Sequence edits in a minibinder against a DUF1128 domain-containing protein

The site on this DUF1128 domain-containing protein poses a problem of mixed chemistry. Its largely helical surface places methionine, leucine and isoleucine among acidic, basic and small polar residues, so a binder must cover nonpolar groups without stranding their neighbors away from water or a hydrogen-bonding partner. An 85-residue minibinder was varied against this site. All structures and outcomes were computed rather than measured, with each edit's effect inferred from how a structure prediction model scored the interface.

Target sequence: MNKEQMVNEIIQKLKLVNVGVIKPESIDDNKIDELREIHEMVSKRDSFSPSEMSALTDALGQLRK

Starting binder sequence: PSPEQRRTIRELEEKHRILLIGRRAAAERGPEEGRRTARRFFAEIGAELEYSGIITPEELERFREEYYASEDPERVFEELMKRVQ

In silico complex, binder last:
């Protein structure tokens, strides 16, 4: 699965579609393994607590260029 | 542990994995920030473990002291989770 697909699926799972804060092209290509880890975690579940959401969005933000 | 407690343990293990991702992000800002974040996450999960009866209040206090004193709090949590299963 490529970077764009993973970012889009993460955005949908975390219900961030209307925020528009994280774009696929903003993600550092050197951090694709970290992105893949986040994608794997969010793909297993349908809902997340406020602390889990905060952790995931913070982690995604750290992957930006 | 009861079937309900085993379900709670699995849920808390998954929560911990997600929170460790956030701890890793915090550590990019410095190792002290990473440790502070990990301690906050353990306190949250520890309270749930005690509330659910998986550990006693005495066990929670002992693990909290060990966790806060540790240079590797993630390992302290992993060992706790192995012991309660």

In the starting model, the binder's first helix supplied most of the interface. Its I18 lay against target M41, F48, E52 and L56, with binder L19 and I21 covering adjacent surface, while binder R24 and R29 formed salt bridges with target E37 and D58, respectively. From the second helix, binder E44 hydrogen-bonded to target S51. Each mutant was made from the best design so far and compared with it, and all edits refer to binder positions.

K15E, in the first helix, left predicted binding essentially unchanged. The lysine had hydrogen-bonded to target S49 and rested against target E52. Glutamate lost that bond and put a negative charge beside E52, while binder F41 gained a contact with target A55. Either the lysine contributed little or the changes offset each other. The edit was not kept.

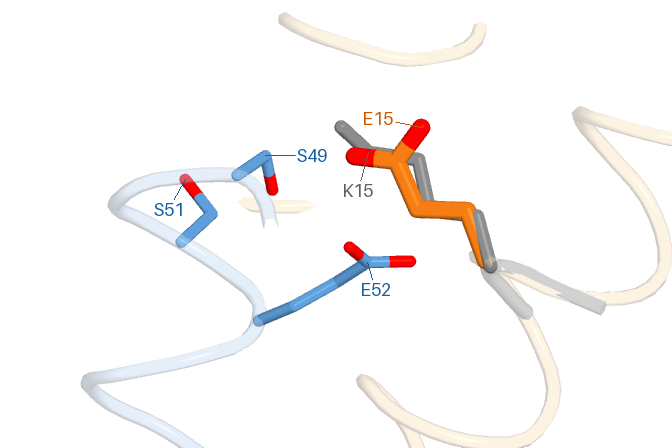
K15E is shown near target S49, S51 and E52, with the old side chain in gray, the new one in orange and target residues in blue. Throughout, dashed lines are the polar contacts of just the one model drawn; only those that persist from model to model count as bonds in the text.

I21Y was neither superior nor inferior by the score. The isoleucine had touched target E37 and M41, and tyrosine kept both contacts, reached target I38 and hydrogen-bonded to E37. However, binder R24 lost its salt bridge to E37, and binder K15 its bond to target S49. The gains may simply have balanced the losses, and the starting design was retained.

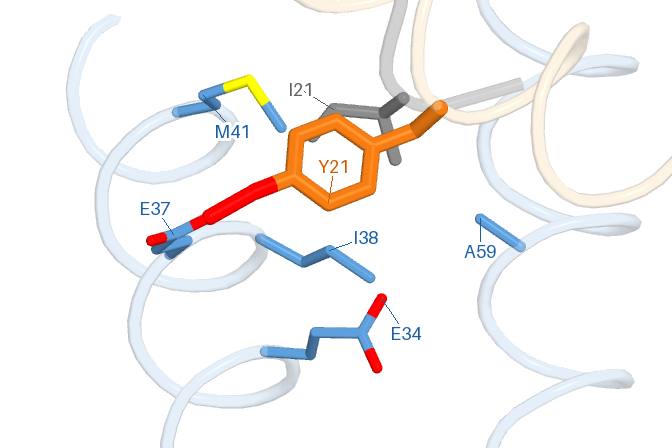
I21Y is shown with target E34, E37, I38, M41 and A59.

K15T and E44V together were predicted to weaken binding. Threonine hydrogen-bonded to target E52 in place of S49, while valine, whose side chain cannot form hydrogen bonds, only grazed target S51. Elsewhere, binder I18 reached target R45 and binder R29 bonded to target Q62, but binder A25 lost contact with target D58. The missing bond to S51 was a plausible cost, although the two edits were not separated. Both were dropped.

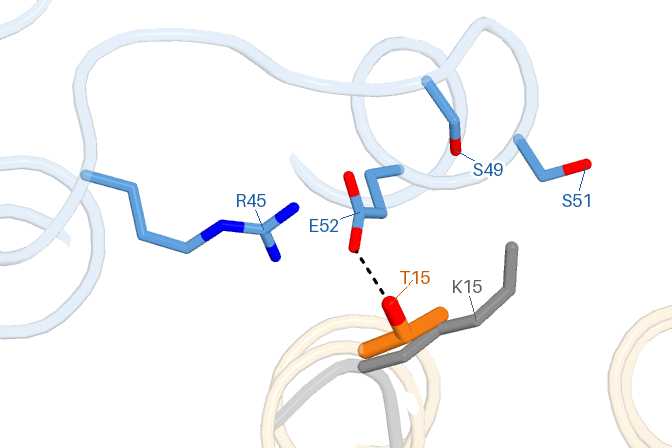
K15T is shown with target R45, S49, S51 and E52.

The mutant carrying L19E and R29A was much less likely to bind, by the model. The leucine had lain against target S51 and E52, and the arginine had paired with target D58. No reliable binding geometry emerged for the mutant, so its contacts could not be read. Adding a negative charge and removing a positive one, both near target acids, would be expected to hurt, but the share of each was unknown. Neither edit was kept.

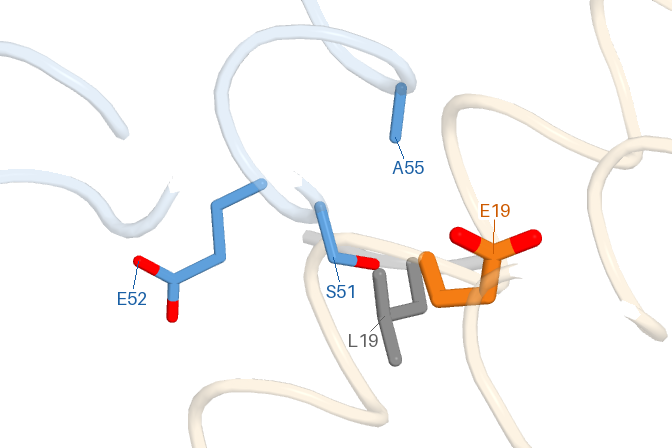
L19E is shown with target S51, E52 and A55.

I18S with R24Q was computed to be strongly unfavorable, and the binder could not be placed with confidence. Serine removed the nonpolar side chain that had met target M41, F48, E52 and L56, and glutamine removed the charge that had paired with target E37. Either loss, or both, could have been responsible, and the pair was discarded.

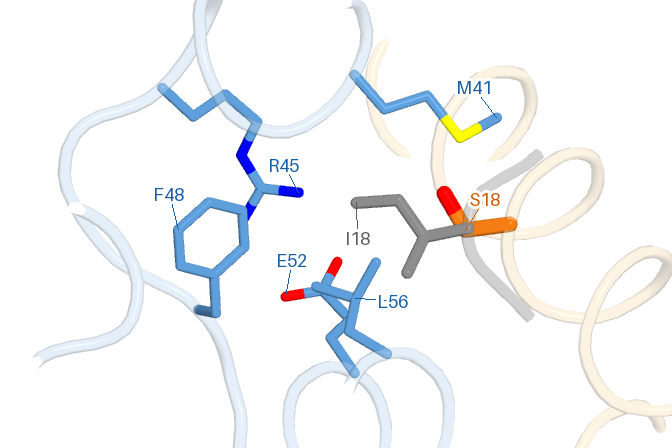
I18S is overlaid on the earlier design's pose, near target M41, R45, F48, E52 and L56.

I21L was predicted to strengthen binding. Where isoleucine had touched target E37 and M41, leucine touched only M41, and the hydrogen bond from binder K15 to target S49 disappeared. These contacts did not explain the gain. Leucine generally suits a helix better than the beta-branched isoleucine, which may have contributed. This mutant became the best design so far.

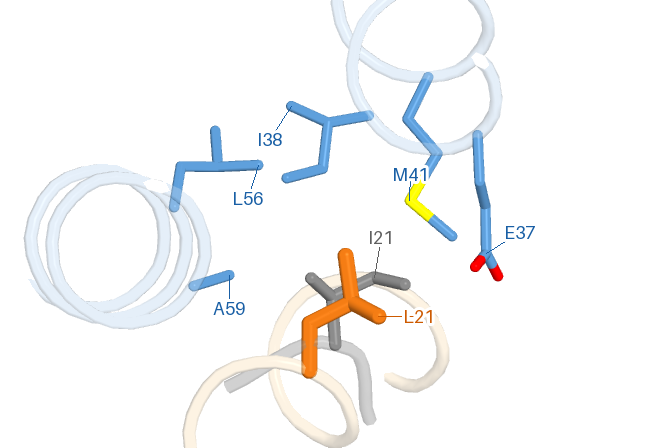
I21L is shown with target E37, I38, M41, L56 and A59.

L19Y was predicted to diminish binding sharply. Leucine had fitted against target S51 and E52, whereas tyrosine gave up both contacts and merely brushed target A55. The larger, rigid ring apparently could not occupy the same space. As a single edit, it showed that position 19 was sensitive in its own right, and leucine was retained.

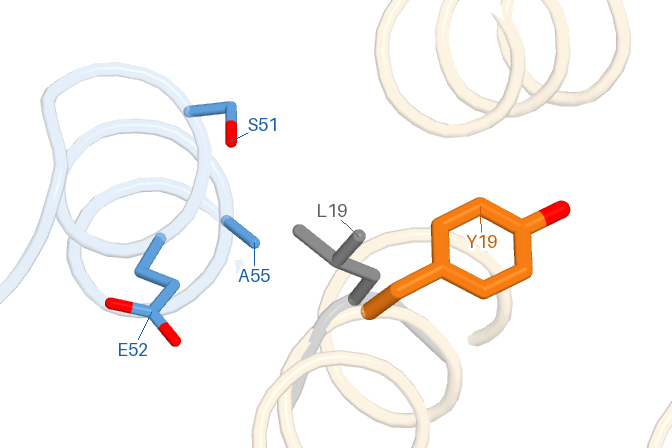
L19Y is shown with target S51, E52 and A55.

E44M, in the second helix, was far inferior by the score. Methionine still lay against target S51 but lacked the hydrogen bond that glutamate had made. Together with the earlier mutant containing E44V, this suggested that the serine hydroxyl needed a polar partner and that nonpolar contact was a poor substitute. Glutamate stayed.

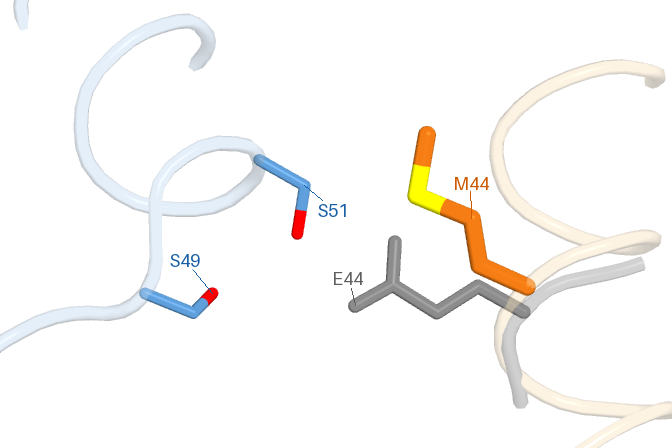
E44M is shown with target S49 and S51.

L20G was predicted to boost binding. Neither leucine nor glycine made a consistent contact with the target from this first-helix position. Nearby, however, binder L21 gained contacts with target E37 and I38, and binder E28 formed a hydrogen bond to target Q62. Glycine usually destabilizes a helix, but removing the side chain may have let this one settle differently against the target. L20G was carried forward with I21L.

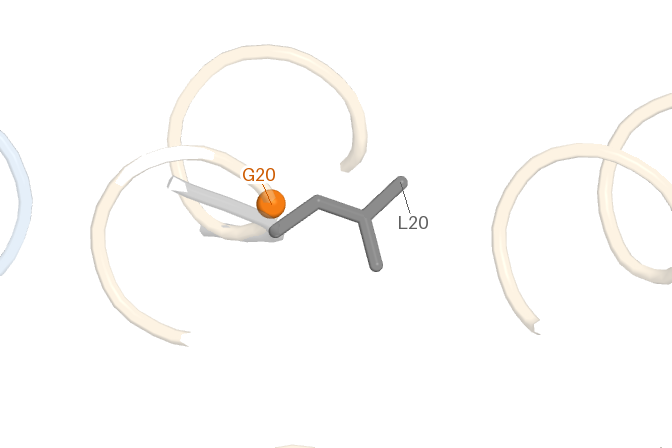
L20G is shown with no target residue close enough to be drawn.

I18V combined with F41Q was computed to be favorable. The smaller valine kept the contacts with target E52 and L56 but gave up those with target M41 and F48. Binder position 41, in the second helix, had no persistent target contact as either phenylalanine or glutamine, and binder E28 lost its interactions with target Q62. The contacts offered no explanation, and this mutant alone could not assign the gain to either edit. Both entered the best design so far.

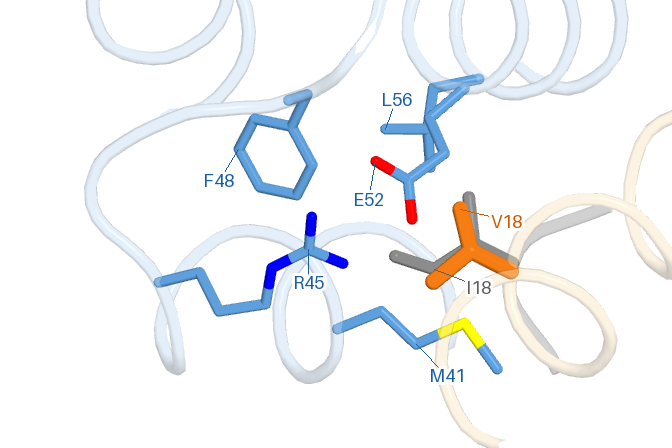
I18V is shown with target M41, R45, F48, E52 and L56.

L21F together with R29N was predicted to weaken binding greatly and yielded no dependable arrangement of the complex. The leucine had covered target E37, I38 and M41, and the arginine had engaged both D58 and Q62 on the target. Asparagine is shorter and uncharged, so it could not reproduce the salt bridge. Phenylalanine might have added crowding, although tyrosine had been tolerated there in the starting design. Both edits were rejected.

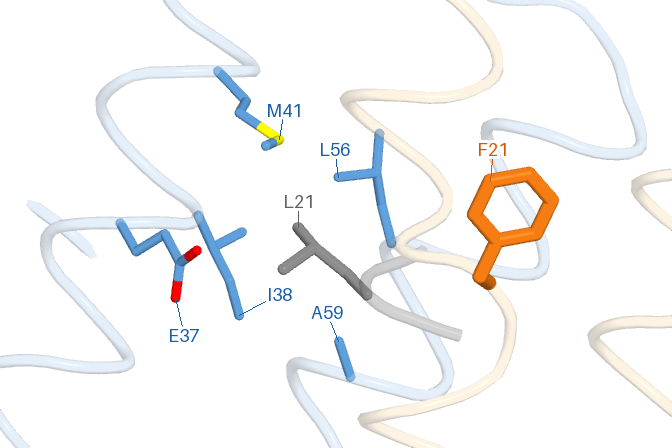
L21F is overlaid on the earlier design's pose, near target E37, I38, M41, L56 and A59.

V18R made the design far less likely to bind, by the model, and left its position on the target uncertain. Valine had sat against target E52 and L56. Although arginine could in principle pair with E52, its long, charged side chain was probably ill suited to a largely nonpolar patch with target R45 nearby. This reading agreed with the earlier mutant containing I18S, and valine was kept.

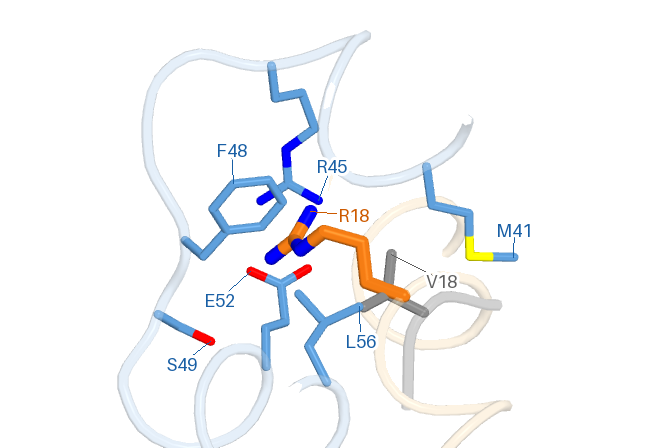
V18R is overlaid on the earlier design's pose, near target M41, R45, F48, E52 and L56.

The combination of L21Y and E44V was markedly inferior by the score. No trustworthy pose showed what became of the leucine's contacts with target E37, I38 and M41, but valine could not have preserved the glutamate's hydrogen bond to target S51. The result fitted the other mutants with a nonpolar residue at binder position 44. Tyrosine could also have contributed, since its earlier neutral result had been relative to isoleucine in a different background. Neither edit was adopted.

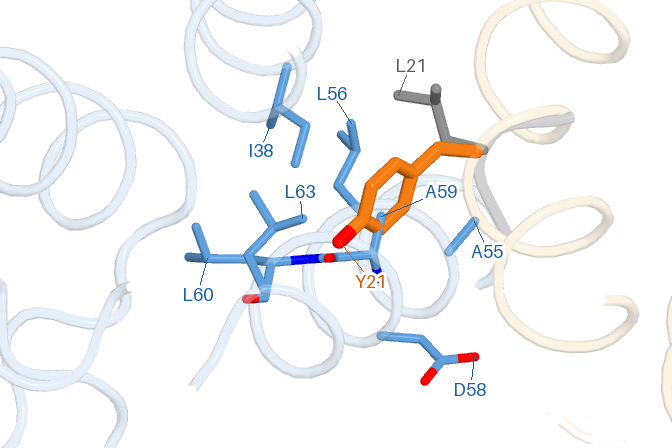
L21Y is overlaid on the earlier design's pose, near target I38, A55, L56, D58 and A59.

L19S was computed to be highly unfavorable, with no well-defined bound geometry. Serine presumably offered too little surface to replace leucine against target S51 and E52. Since the larger tyrosine had also fared badly, the position appeared to favor an aliphatic side chain of about leucine's size. The edit was set aside.

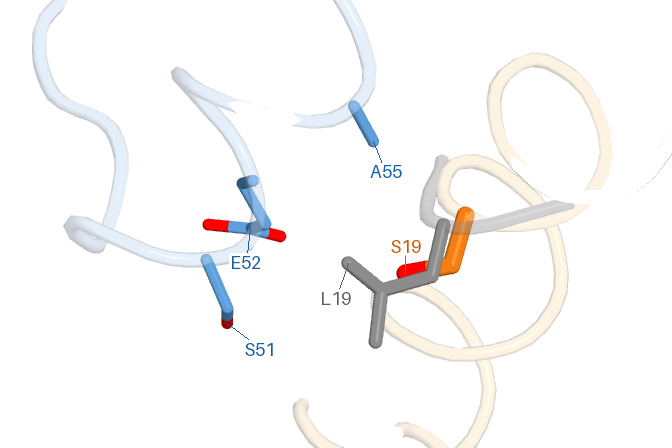
L19S is overlaid on the earlier design's pose, near target S51, E52 and A55.

R29P was predicted to diminish binding severely, and the model again failed to place the binder reliably. Proline could supply neither the salt bridge to target D58 nor the hydrogen bond to target Q62, and it may also have distorted the first helix. Every mutant lacking R29 had fared very poorly, which pointed to the arginine's importance, though a second edit or a possible backbone effect complicated each case. Arginine was retained.

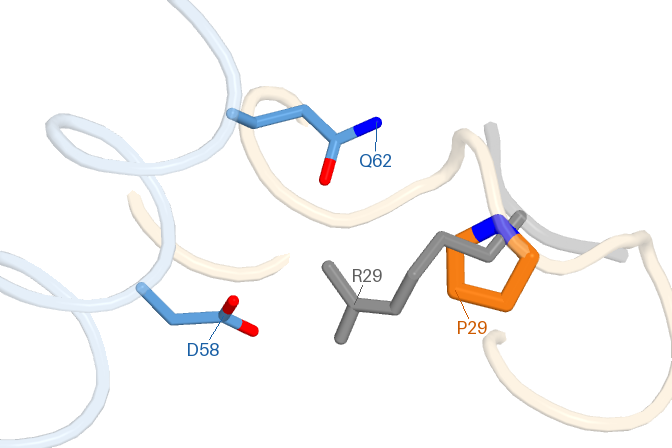
R29P is overlaid on the earlier design's pose, near target D58 and Q62.

V18I, which restored the starting residue, made no appreciable difference to predicted binding. Isoleucine touched target E52 and L56 just as valine had, without recovering the contacts with target M41 and F48. The two residues thus appeared interchangeable here, suggesting that the earlier gain from I18V with F41Q owed more to F41Q, by a route the contacts did not reveal. Valine remained in place.

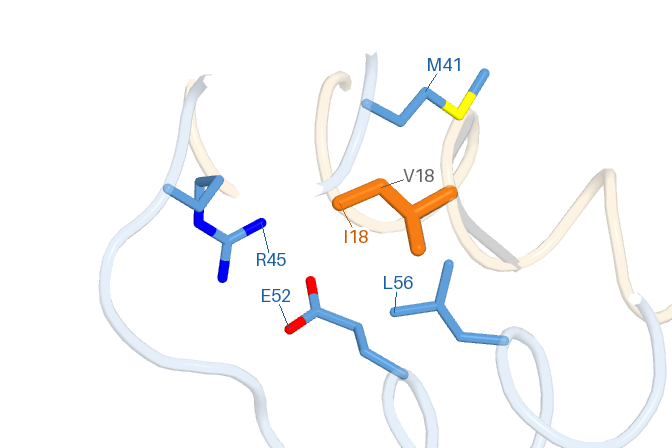
V18I is shown with target M41, R45, E52 and L56.

The best design overall carried I18V, L20G, I21L and F41Q. It was far superior to the starting design by the score, and its interface was modelled with confidence.

Final binder sequence: PSPEQRRTIRELEEKHRVLGLGRRAAAERGPEEGRRTARRQFAEIGAELEYSGIITPEELERFREEYYASEDPERVFEELMKRVQ

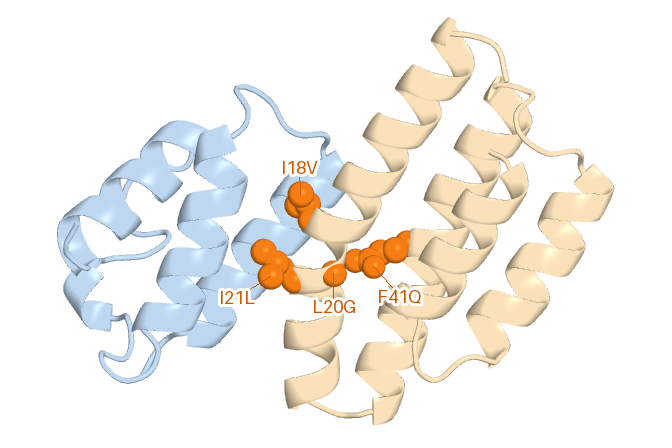
The final complex is shown with the target in pale blue, the binder in pale orange and the side chains that differ from the start as orange spheres.

Against this target, the predictions favored a binder helix with an aliphatic center: valine or isoleucine at position 18 against target E52 and L56, leucine at 19 against target S51 and E52, and leucine at 21 against target E37, I38 and M41. The small A25 of the binder lay beside target D58 and Q62. Around this center, the favored polar partners were binder R29, for target D58 and Q62, and binder E44, for target S51. Salt bridges from binder R24 to target E37 and from binder E14 to target K44 completed the final interface, although neither residue was edited alone. Binder position 15 tolerated a charge reversal, and away from direct contact the predictions preferred glycine at 20 and probably glutamine at 41.

The predictions argued against tyrosine or serine at binder position 19, arginine at 18, proline at 29 and a nonpolar residue at 44. Paired edits also cast doubt on serine at 18, glutamate at 19 and uncharged replacements for R24 or R29. Additional contacts did not by themselves improve predicted binding, which was best with nonpolar side chains of moderate size and intact polar partners around them.